The surface that the nanobody covers on this AprI/Inh family metalloprotease inhibitor, from the Pseudomonas chlororaphis group, has two parts: a loop rich in alanine, and neighbouring strands that mix hydrophobic and charged side chains.

Target sequence: MTPHTLSCKTATWLLATLTIFYGALTMASSLRLADPSELVGHWQLQQAADPANGCTLDLLQNAALGDGAECLSKWIGEAAVGWFPEPDGIAITGREGSKVIFFSRQKDGLYEARLKSDGLIVLQRAAN

Starting nanobody: EVQLVESGGGLVQAGGSLRLSCVASGIITDMEVIAWYRQPPGNERDWVATIMYERPFMADSVKGRFTVSRDNAKNTLYLQMNSLEPEDTATYYCWDSSIEIWGQGTLVTVSS

Predicted complex (target, then binder):
């Protein structure tokens, strides 16, 4: 009864089709979760409006914000105290531990967020 | 080293147009933020426009009248200024985020 092996070919096509659909549903864009050690360090904050008056922002190993936390807090209108990596971005956290703003990765070392005013701000690696 | 040289300023009647150029010497990077500022006589520098990662941003006071653009092959930033008003009278400066030096500026005078 070897003619029944044709049904295995049909099952093989169905599995391949499901894999394609599953991949399309889960991978509309490339997602990357950065290791915290890749993000620790000194960054530059700039607004697209008036970029010459930016700030440094320090991402510390203990998931706290260092220098520049007050600057970012003023721009977003609420306390910015911590950070953690998320898929394709960096979340900034407030005093209660909730996300207060999210910086979306545009490429390695360049992230963007929108203020409540719809103003664009960028976070990029400082030049040392 | 990067140098910025502004040009294209001059005297123009209200309602007229000018196109400013800012030529950057040195390295083009995809991470560069480059902008136009202006300093009216006796006043502080004000932000006018930015190109940030190829996207333009305009100050509210100039939206619809001014357009910012860049030609990466020539390392040149442009500011097209239309419907000029006397309040647009200023020295216009180019600024780049990777350098701390402003150019000498180019004077725009809009007469009524």
């Amino acid at each position: 009864m070897t003619p029944h092996t044709l049904s295995c070919k049909t099952a093989t096509w169905l599995l391949a089709t499901l894999t394609i659909f599953y991949g399309a549903l889960t991978m509309a864009s490339s997602l990357r979760l950065a290791d915290p050690s890749e993000l620790v360090g000194h960054w530059q904050l700039q607004q697209a409006a008036d970029p010459a008056n930016g700030c440094t922002l320090d991402l510390l190993q203990n998931a706290a914000l260092g220098d520049g936390a007050e600057c970012l807090s003023k721009w977003i209108g609420e306390a910015a105290v911590g950070w953690f990596p998320e898929p394709d971005g960096i979340a900034i956290t407030g005093r209660e531990g909730s996300k207060v703003i999210f910086f979306s990765r545009q490429k390695d070392g360049l992230y963007e967020a929108r203020l409540k005013s719809d103003g664009l701000i960028v976070l990029q690696r400082a030049a040392n | 080293e990067v140098q910025l040289v502004e040009s294209g300023g001059g005297l123009v009647q209200a309602g007229g147009s000018l196109r400013l150029s800012c030529v950057a010497s040195g390295i083009i990077t995809d991470m560069e933020v480059i902008a136009w500022y202006r300093q009216p006589p006796g006043n502080e520098r004000d932000w006018v426009a930015t190109i940030m990662y190829e996207r333009p941003f305009m100050a509210d006071s100039v939206k619809g009248r001014f357009t910012v653009s860049r030609d990466n092959a020539k390392n040149t930033l442009y500011l097209q200024m239309n419907s000029l008003e006397p309040e647009d009278t200023a020295t216009y400066y180019c600024w780049d985020s990777s350098i701390e030096i402003w150019g000498q500026g180019t004077l725009v005078t809009v007469s009524s």

Both chains are numbered sequentially, without an antibody numbering scheme. All structures and binding effects described here are computed, not measured.

At the outset, the binder's V33, A35, Y37, W47, T50, W95 and W102 gather around the target loop from A48 to A52. On the strands, the binder's M52, Y53 and F57 rest on the target's V122, L110 and L120 respectively, and its R55 pairs with the target's E112. Each mutant is built on, and compared with, the best design so far, called the reference. Swaps are carried forward only when a mutant becomes the new reference.

## Mutant 1: position 99

I99→N, in CDR3, is predicted to impair binding. Neither side chain holds a steady contact with the target. Elsewhere, the binder's E32 gains a salt bridge with target K107 and its M52 reaches target L120, so the contacts do not explain the loss.

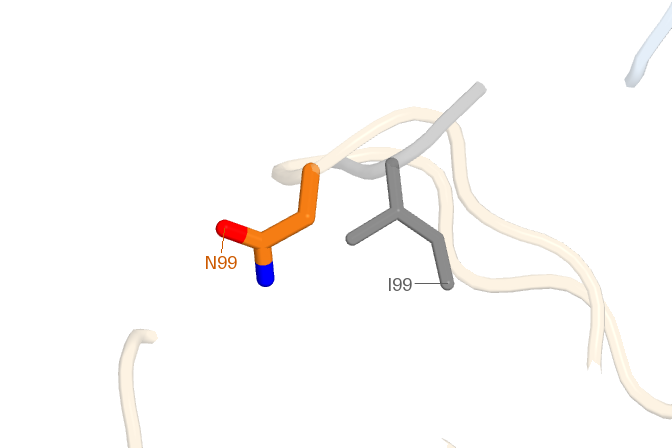
I99→N, with the old side chain in gray and the new in orange; target residues, blue in these close-ups, are too distant to appear here. Each close-up shows one of several predicted models, with close polar atoms joined by dashes; the text goes by what most predictions agree on, which may be fewer bonds.

## Mutant 2: position 31

With M31→L in CDR1, predicted affinity decreases. Methionine and leucine both lack a lasting contact with the target. The branched side chain may suit the loop's own shape less well, but the interface offers no explanation.

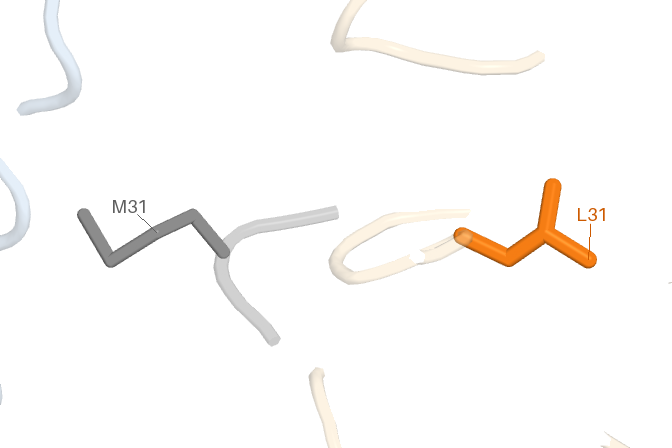
M31→L, with the old binder superimposed on the new pose and no target residue near enough to draw.

## Mutant 3: position 57

The CDR2 swap F57→D is predicted to be deleterious. Phenylalanine lies against the target's A48 and L120, whereas aspartate reaches only A48. A short, charged side chain is probably a poor cover for this hydrophobic patch, and new contacts made by the binder's E32, T50 and M52 do not compensate.

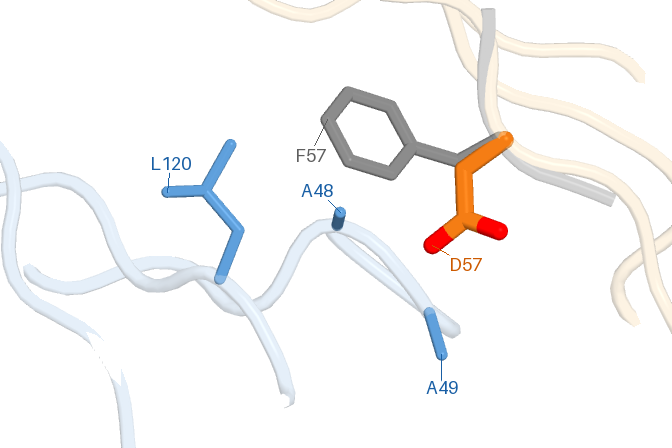
F57→D beside target residues A48, A49 and L120.

## Mutant 4: position 30

Lengthening an acidic CDR1 side chain, D30→E, is predicted to impair binding. Aspartate has no steady partner here, while glutamate forms a salt bridge with target K107. The gain does not account for the outcome, though exposed ion pairs often contribute little because water solvates both charges well.

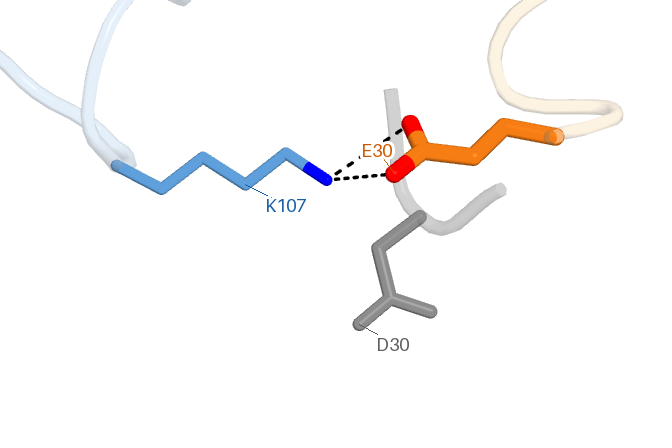
D30→E near target K107, with the old binder overlaid on the new pose.

## Mutant 5: position 95

For W95→R, in CDR3, predicted affinity decreases sharply. Tryptophan packs against the target's P51 and A52, but the arginine mutant cannot be placed on the target with confidence. A flexible, charged chain is probably a poor substitute for a broad ring against these nonpolar residues.

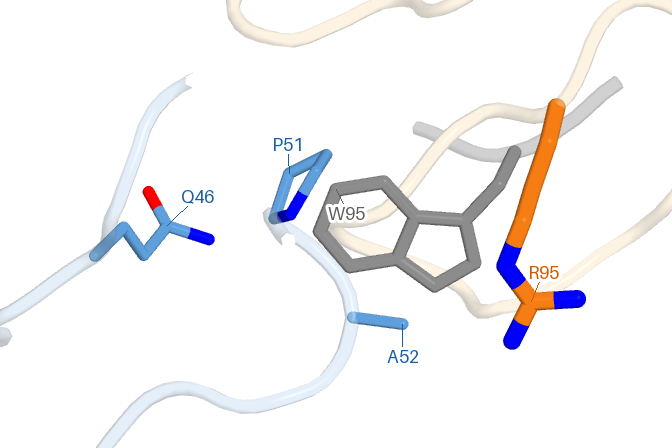
W95→R with target residues Q46, P51 and A52.

## Mutant 6: positions 52, 97, 99 and 100

Together, M52→L in CDR2 and S97→A, I99→K and E100→L in CDR3 are predicted to improve binding. Where the binder's M52 touches target A48 and V122, leucine touches E112 and V122. Binder residue 97 goes from grazing target Q46 to forming a backbone hydrogen bond with it.

Previously without steady partners, binder position 99 now brushes target A127, and position 100 brushes Q44 and Q46, while the binder's V33 leaves target P51. A closer fit of CDR3 may help, but no single swap can be credited. All four enter the new reference.

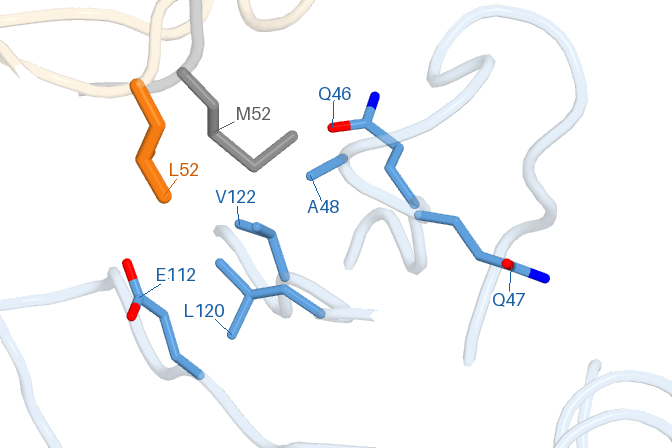
M52→L among target residues including A48, E112, L120 and V122.

## Mutant 7: position 95

W95→S is predicted to be deleterious. Serine keeps none of the ring's packing on target P51 and A52. The binder's V33 and A97 now meet P51, but its Y37 loses that contact, and its D30 loses a salt bridge that the current reference makes with target K107. Taken with the arginine mutant, this suggests that the target loop needs a large nonpolar partner.

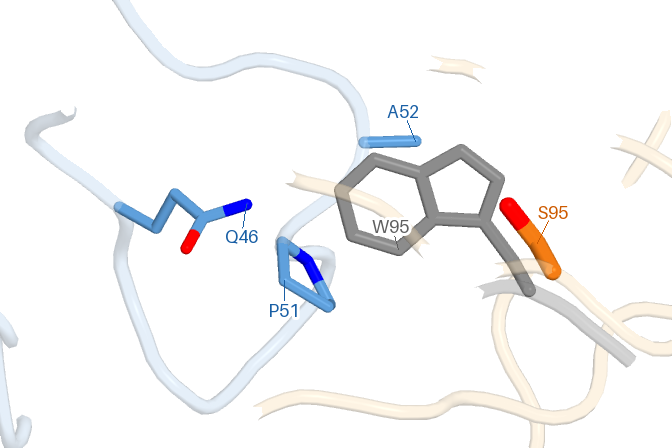
W95→S next to target residues Q46, P51 and A52.

## Mutant 8: position 98

Predicted affinity increases with S98→Y in CDR3. Serine hydrogen-bonds to target Q124, whereas tyrosine packs against both Q124 and A127. The surface covered by the ring is apparently worth more than the small polar contact it replaces. This mutant becomes the reference.

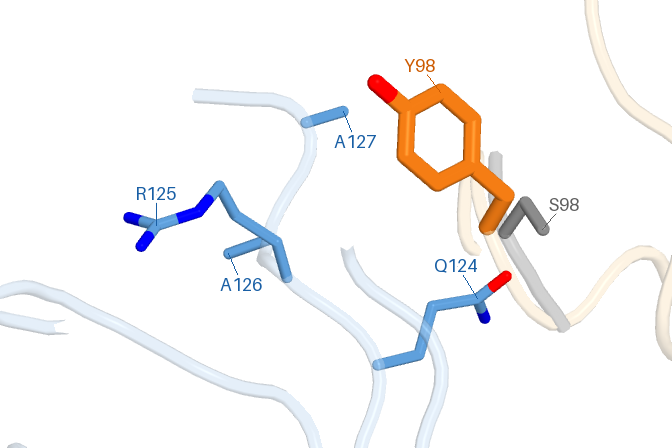
S98→Y alongside target residues Q124, R125, A126 and A127.

## Mutant 9: positions 32, 35, 53 and 55

The combination of E32→R, A35→F, Y53→F and R55→K is predicted to impair binding severely. In the reference, the binder's E32 pairs with target K107 and touches L110, A35 meets target P51, Y53 lies on target K107 and L110, and R55 pairs with target E112.

No reliable pose emerges for the mutant. Arginine could repel K107 and phenylalanine could crowd P51, but these effects cannot be separated.

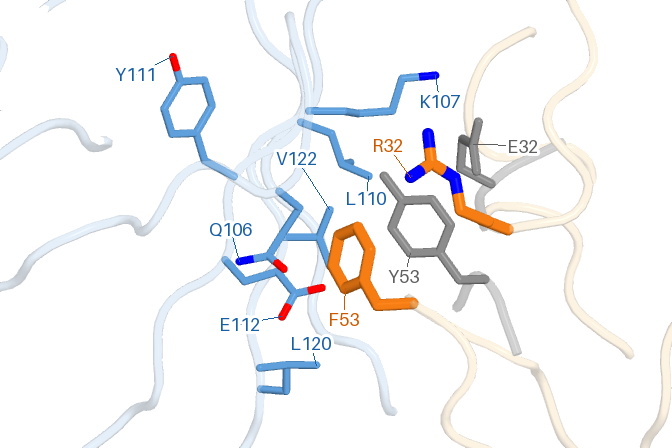
Y53→F and E32→R, overlaid on the earlier design's pose near target K107, L110 and E112.

## Mutant 10: positions 30, 50, 53 and 97

When D30→Y, T50→I, Y53→R and A97→S are combined, predicted affinity decreases steeply. The binding position becomes uncertain, so new contacts cannot be described. The swaps remove the acid paired with target K107 and the hydroxyl suited to bonding with the backbone of target A48, and put a positive charge near K107. Binder residue 97, whose backbone bonds to target Q46, also changes. Any of these could contribute.

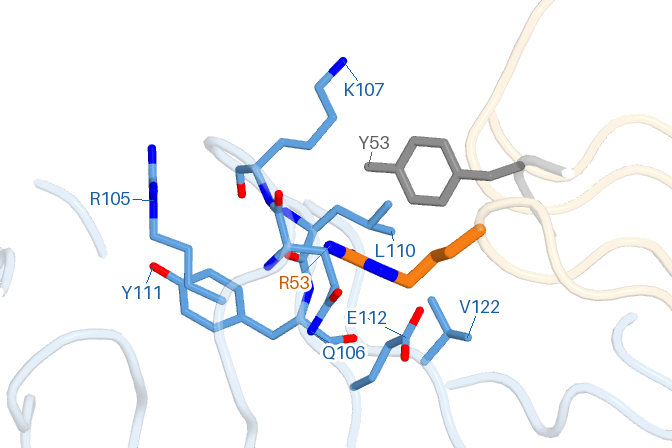
Y53→R, superimposed on the earlier design's pose beside target R105, K107 and L110.

## Mutant 11: positions 35, 52, 55 and 57

As a set, A35→L, L52→R, R55→N and F57→L are predicted to be strongly deleterious. The modelling finds no convincing arrangement of the complex. The swaps add bulk against target P51, bring a charge to V122, remove the charged partner of E112 and shrink the cover over A48 and L120. Which matters most is unresolved.

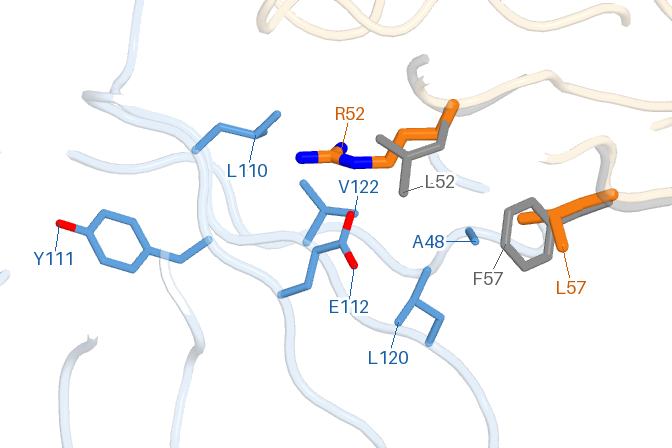
L52→R and F57→L, laid onto the earlier design's pose with target A48, E112, L120 and V122.

## Mutant 12: position 57

F57→G is predicted to impair binding greatly. Without a side chain, the position loses both target A48 and L120, and a new backbone hydrogen bond from the binder's A97 to target Q124 does not make up for it. As with aspartate, the likely cost is leaving a hydrophobic patch uncovered.

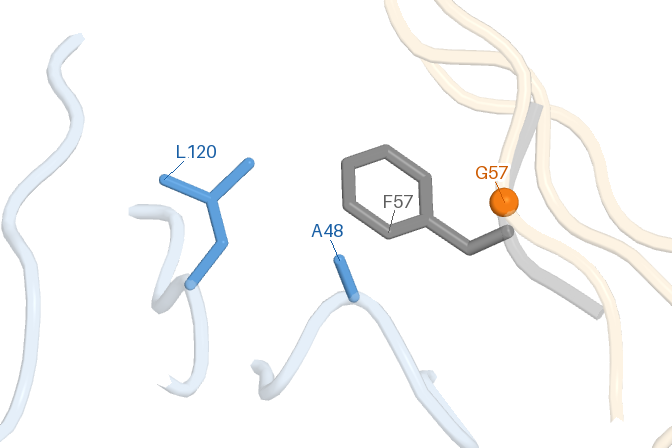
F57→G opposite target residues A48 and L120.

## Mutant 13: position 52

The swap L52→Q brings a large decrease in predicted affinity. Leucine rests on target V122, while glutamine instead hydrogen-bonds to target E112. The binder's E32 also loses its salt bridge with target K107. A polar bond seems a poor exchange for nonpolar packing at this spot.

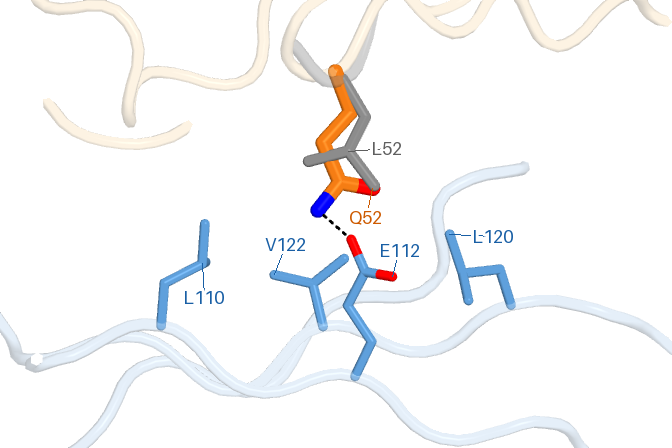
L52→Q amid target residues L110, E112, L120 and V122.

## Mutant 14: positions 32, 55, 57 and 98

Made together, E32→D, R55→K, F57→Y and Y98→L are predicted to be deleterious. Each new side chain keeps its predecessor's partners on the target: D32 has K107 and L110, K55 has E112, Y57 has A48 and L120, and L98 has Q124 and A127. Differences in reach or shape may matter, but the contacts single out no cause.

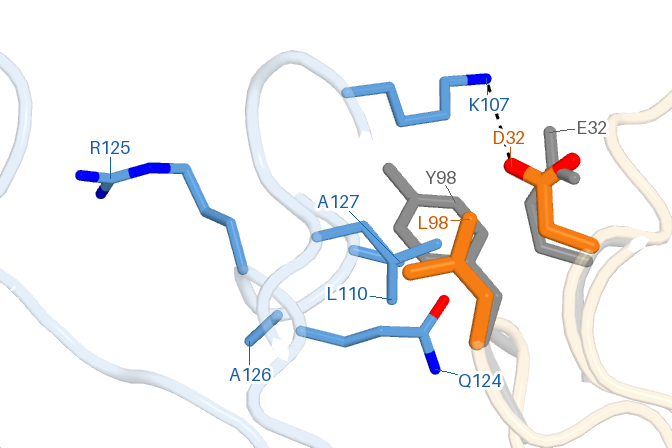
Y98→L and E32→D with target residues including K107, L110, Q124 and A127.

## Mutant 15: positions 32, 35, 53 and 57

E32→Q, A35→G, Y53→R and F57→L are jointly predicted to impair binding by a wide margin. The mutant has no dependable pose. Near target K107, a negative charge disappears and a positive one arrives, while less nonpolar surface is offered to target P51, A48 and L120. Both changes are plausible causes, and neither is isolated.

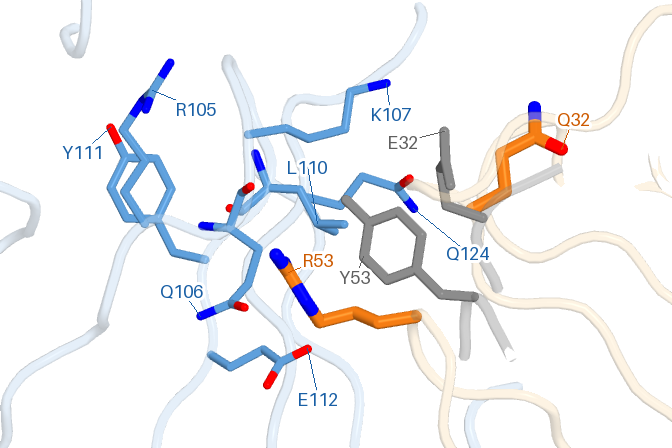
Y53→R and E32→Q, placed on the earlier design's pose near target Q106, K107 and L110.

## Mutant 16: position 52

With L52→K, predicted affinity decreases markedly. Lysine retains leucine's contact with target V122, reaches L120 and forms a salt bridge with E112. However, the binder's E32 parts from target K107, and its W95 from target P51. As with glutamine, a polar group here engages E112 while contacts elsewhere fail, suggesting that it unsettles the overall fit.

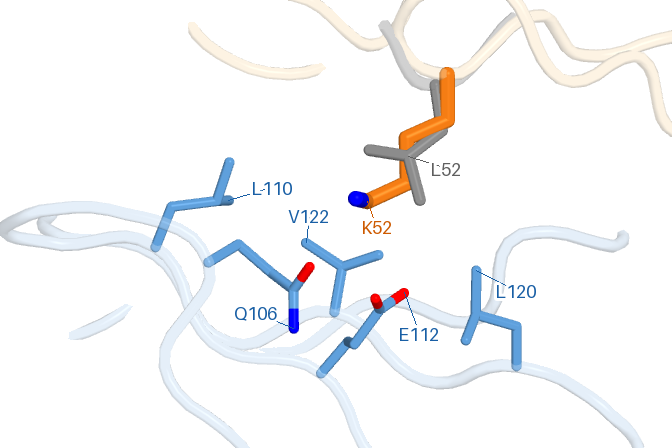
L52→K surrounded by target residues including L110, E112, L120 and V122.

## Mutant 17: position 50

Removing a methyl group in CDR2, T50→S, is predicted to impair binding. The hydrogen bond to the backbone of target A48 survives. Yet the binder's E32, L52 and L100 lose contacts with target K107, V122 and Q44 respectively, while its M31 and V33 gain L110 and P51. Threonine's branched shape may help to seat the surrounding interface.

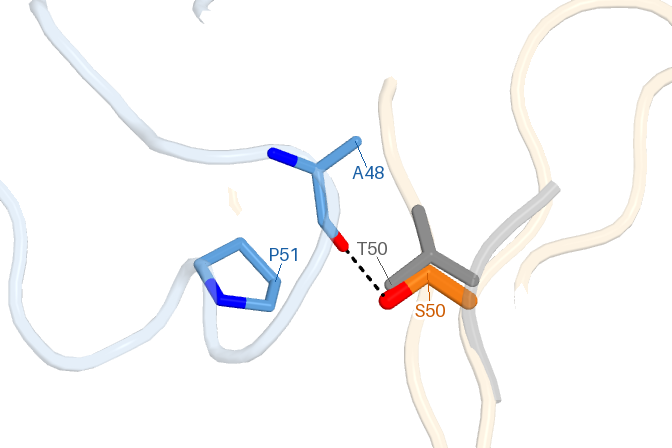
T50→S close to target residues A48 and P51.

## Mutant 18: position 30

D30→L is predicted to be neutral. Aspartate's salt bridge with target K107 disappears, and leucine finds no steady partner. Like the glutamate mutant, this suggests that an ion pair from position 30 is of little value. The reference keeps D30.

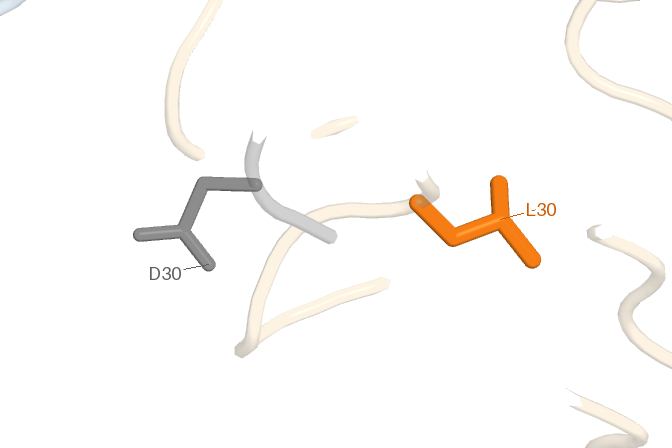
D30→L, with the old binder laid onto the new pose and no target residue within drawing range.

## Mutant 19: position 53

The CDR2 swap Y53→L is predicted to be beneficial. Tyrosine lies against target K107 and L110, whereas leucine touches only L110. The binder's E32 now packs against K107 as well as pairing with its charge. The smaller side chain may preserve the hydrophobic contact while giving this pair room. The swap is carried forward.

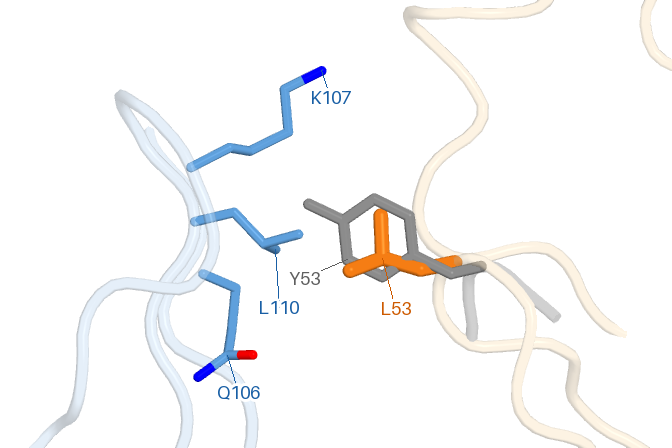
Y53→L beside target residues Q106, K107 and L110.

## The resulting design

Mutant 19 is the best design overall. It carries M52→L, Y53→L, S97→A, S98→Y, I99→K and E100→L, has a confidently modelled interface, and is predicted to bind far better than the starting nanobody.

Final sequence: EVQLVESGGGLVQAGGSLRLSCVASGIITDMEVIAWYRQPPGNERDWVATILLERPFMADSVKGRFTVSRDNAKNTLYLQMNSLEPEDTATYYCWDAYKLIWGQGTLVTVSS

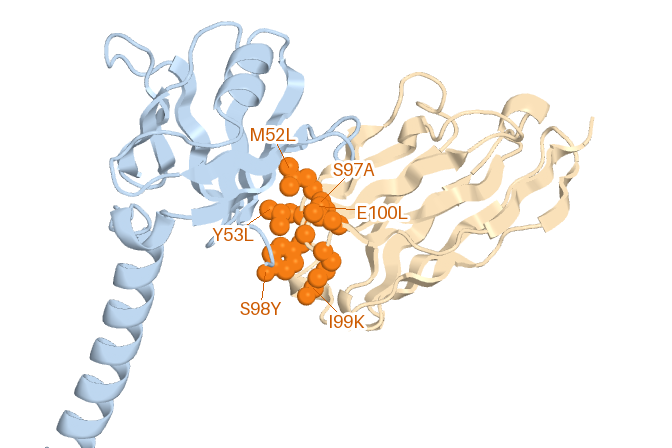
The whole final complex, with the target in pale blue, the binder in pale orange and side chains that differ from the start as orange spheres.

Around the target's A48 to A52 loop, the predictions favor a broad aromatic side chain at binder position 95 and threonine over serine at 50. The binder's A35, Y37, W47 and W102 complete this enclosure, with Y37 hydrogen-bonding to target D50 and the backbone of A52, although none of these four is tested alone.

On the strands, the predictions favor hydrophobic cover: leucine at binder position 52 on target V122, leucine at 53 on L110, and phenylalanine at 57 across A48 and L120. The binder's E32 and R55 supply complementary charges for target K107 and E112, though their separate worth is unknown. In CDR3, tyrosine at 98 is favored against target Q124 and A127, with A97 bonding through its backbone to Q46 and L100 resting on Q44.

The swaps to avoid, by these predictions, are those that replace the rings at 57 or 95 with small or charged residues, or that put glutamine or lysine at 52. Extra salt bridges, whether from position 30 or 52, bring no predicted gain, and well-fitted nonpolar packing appears to matter more on this surface.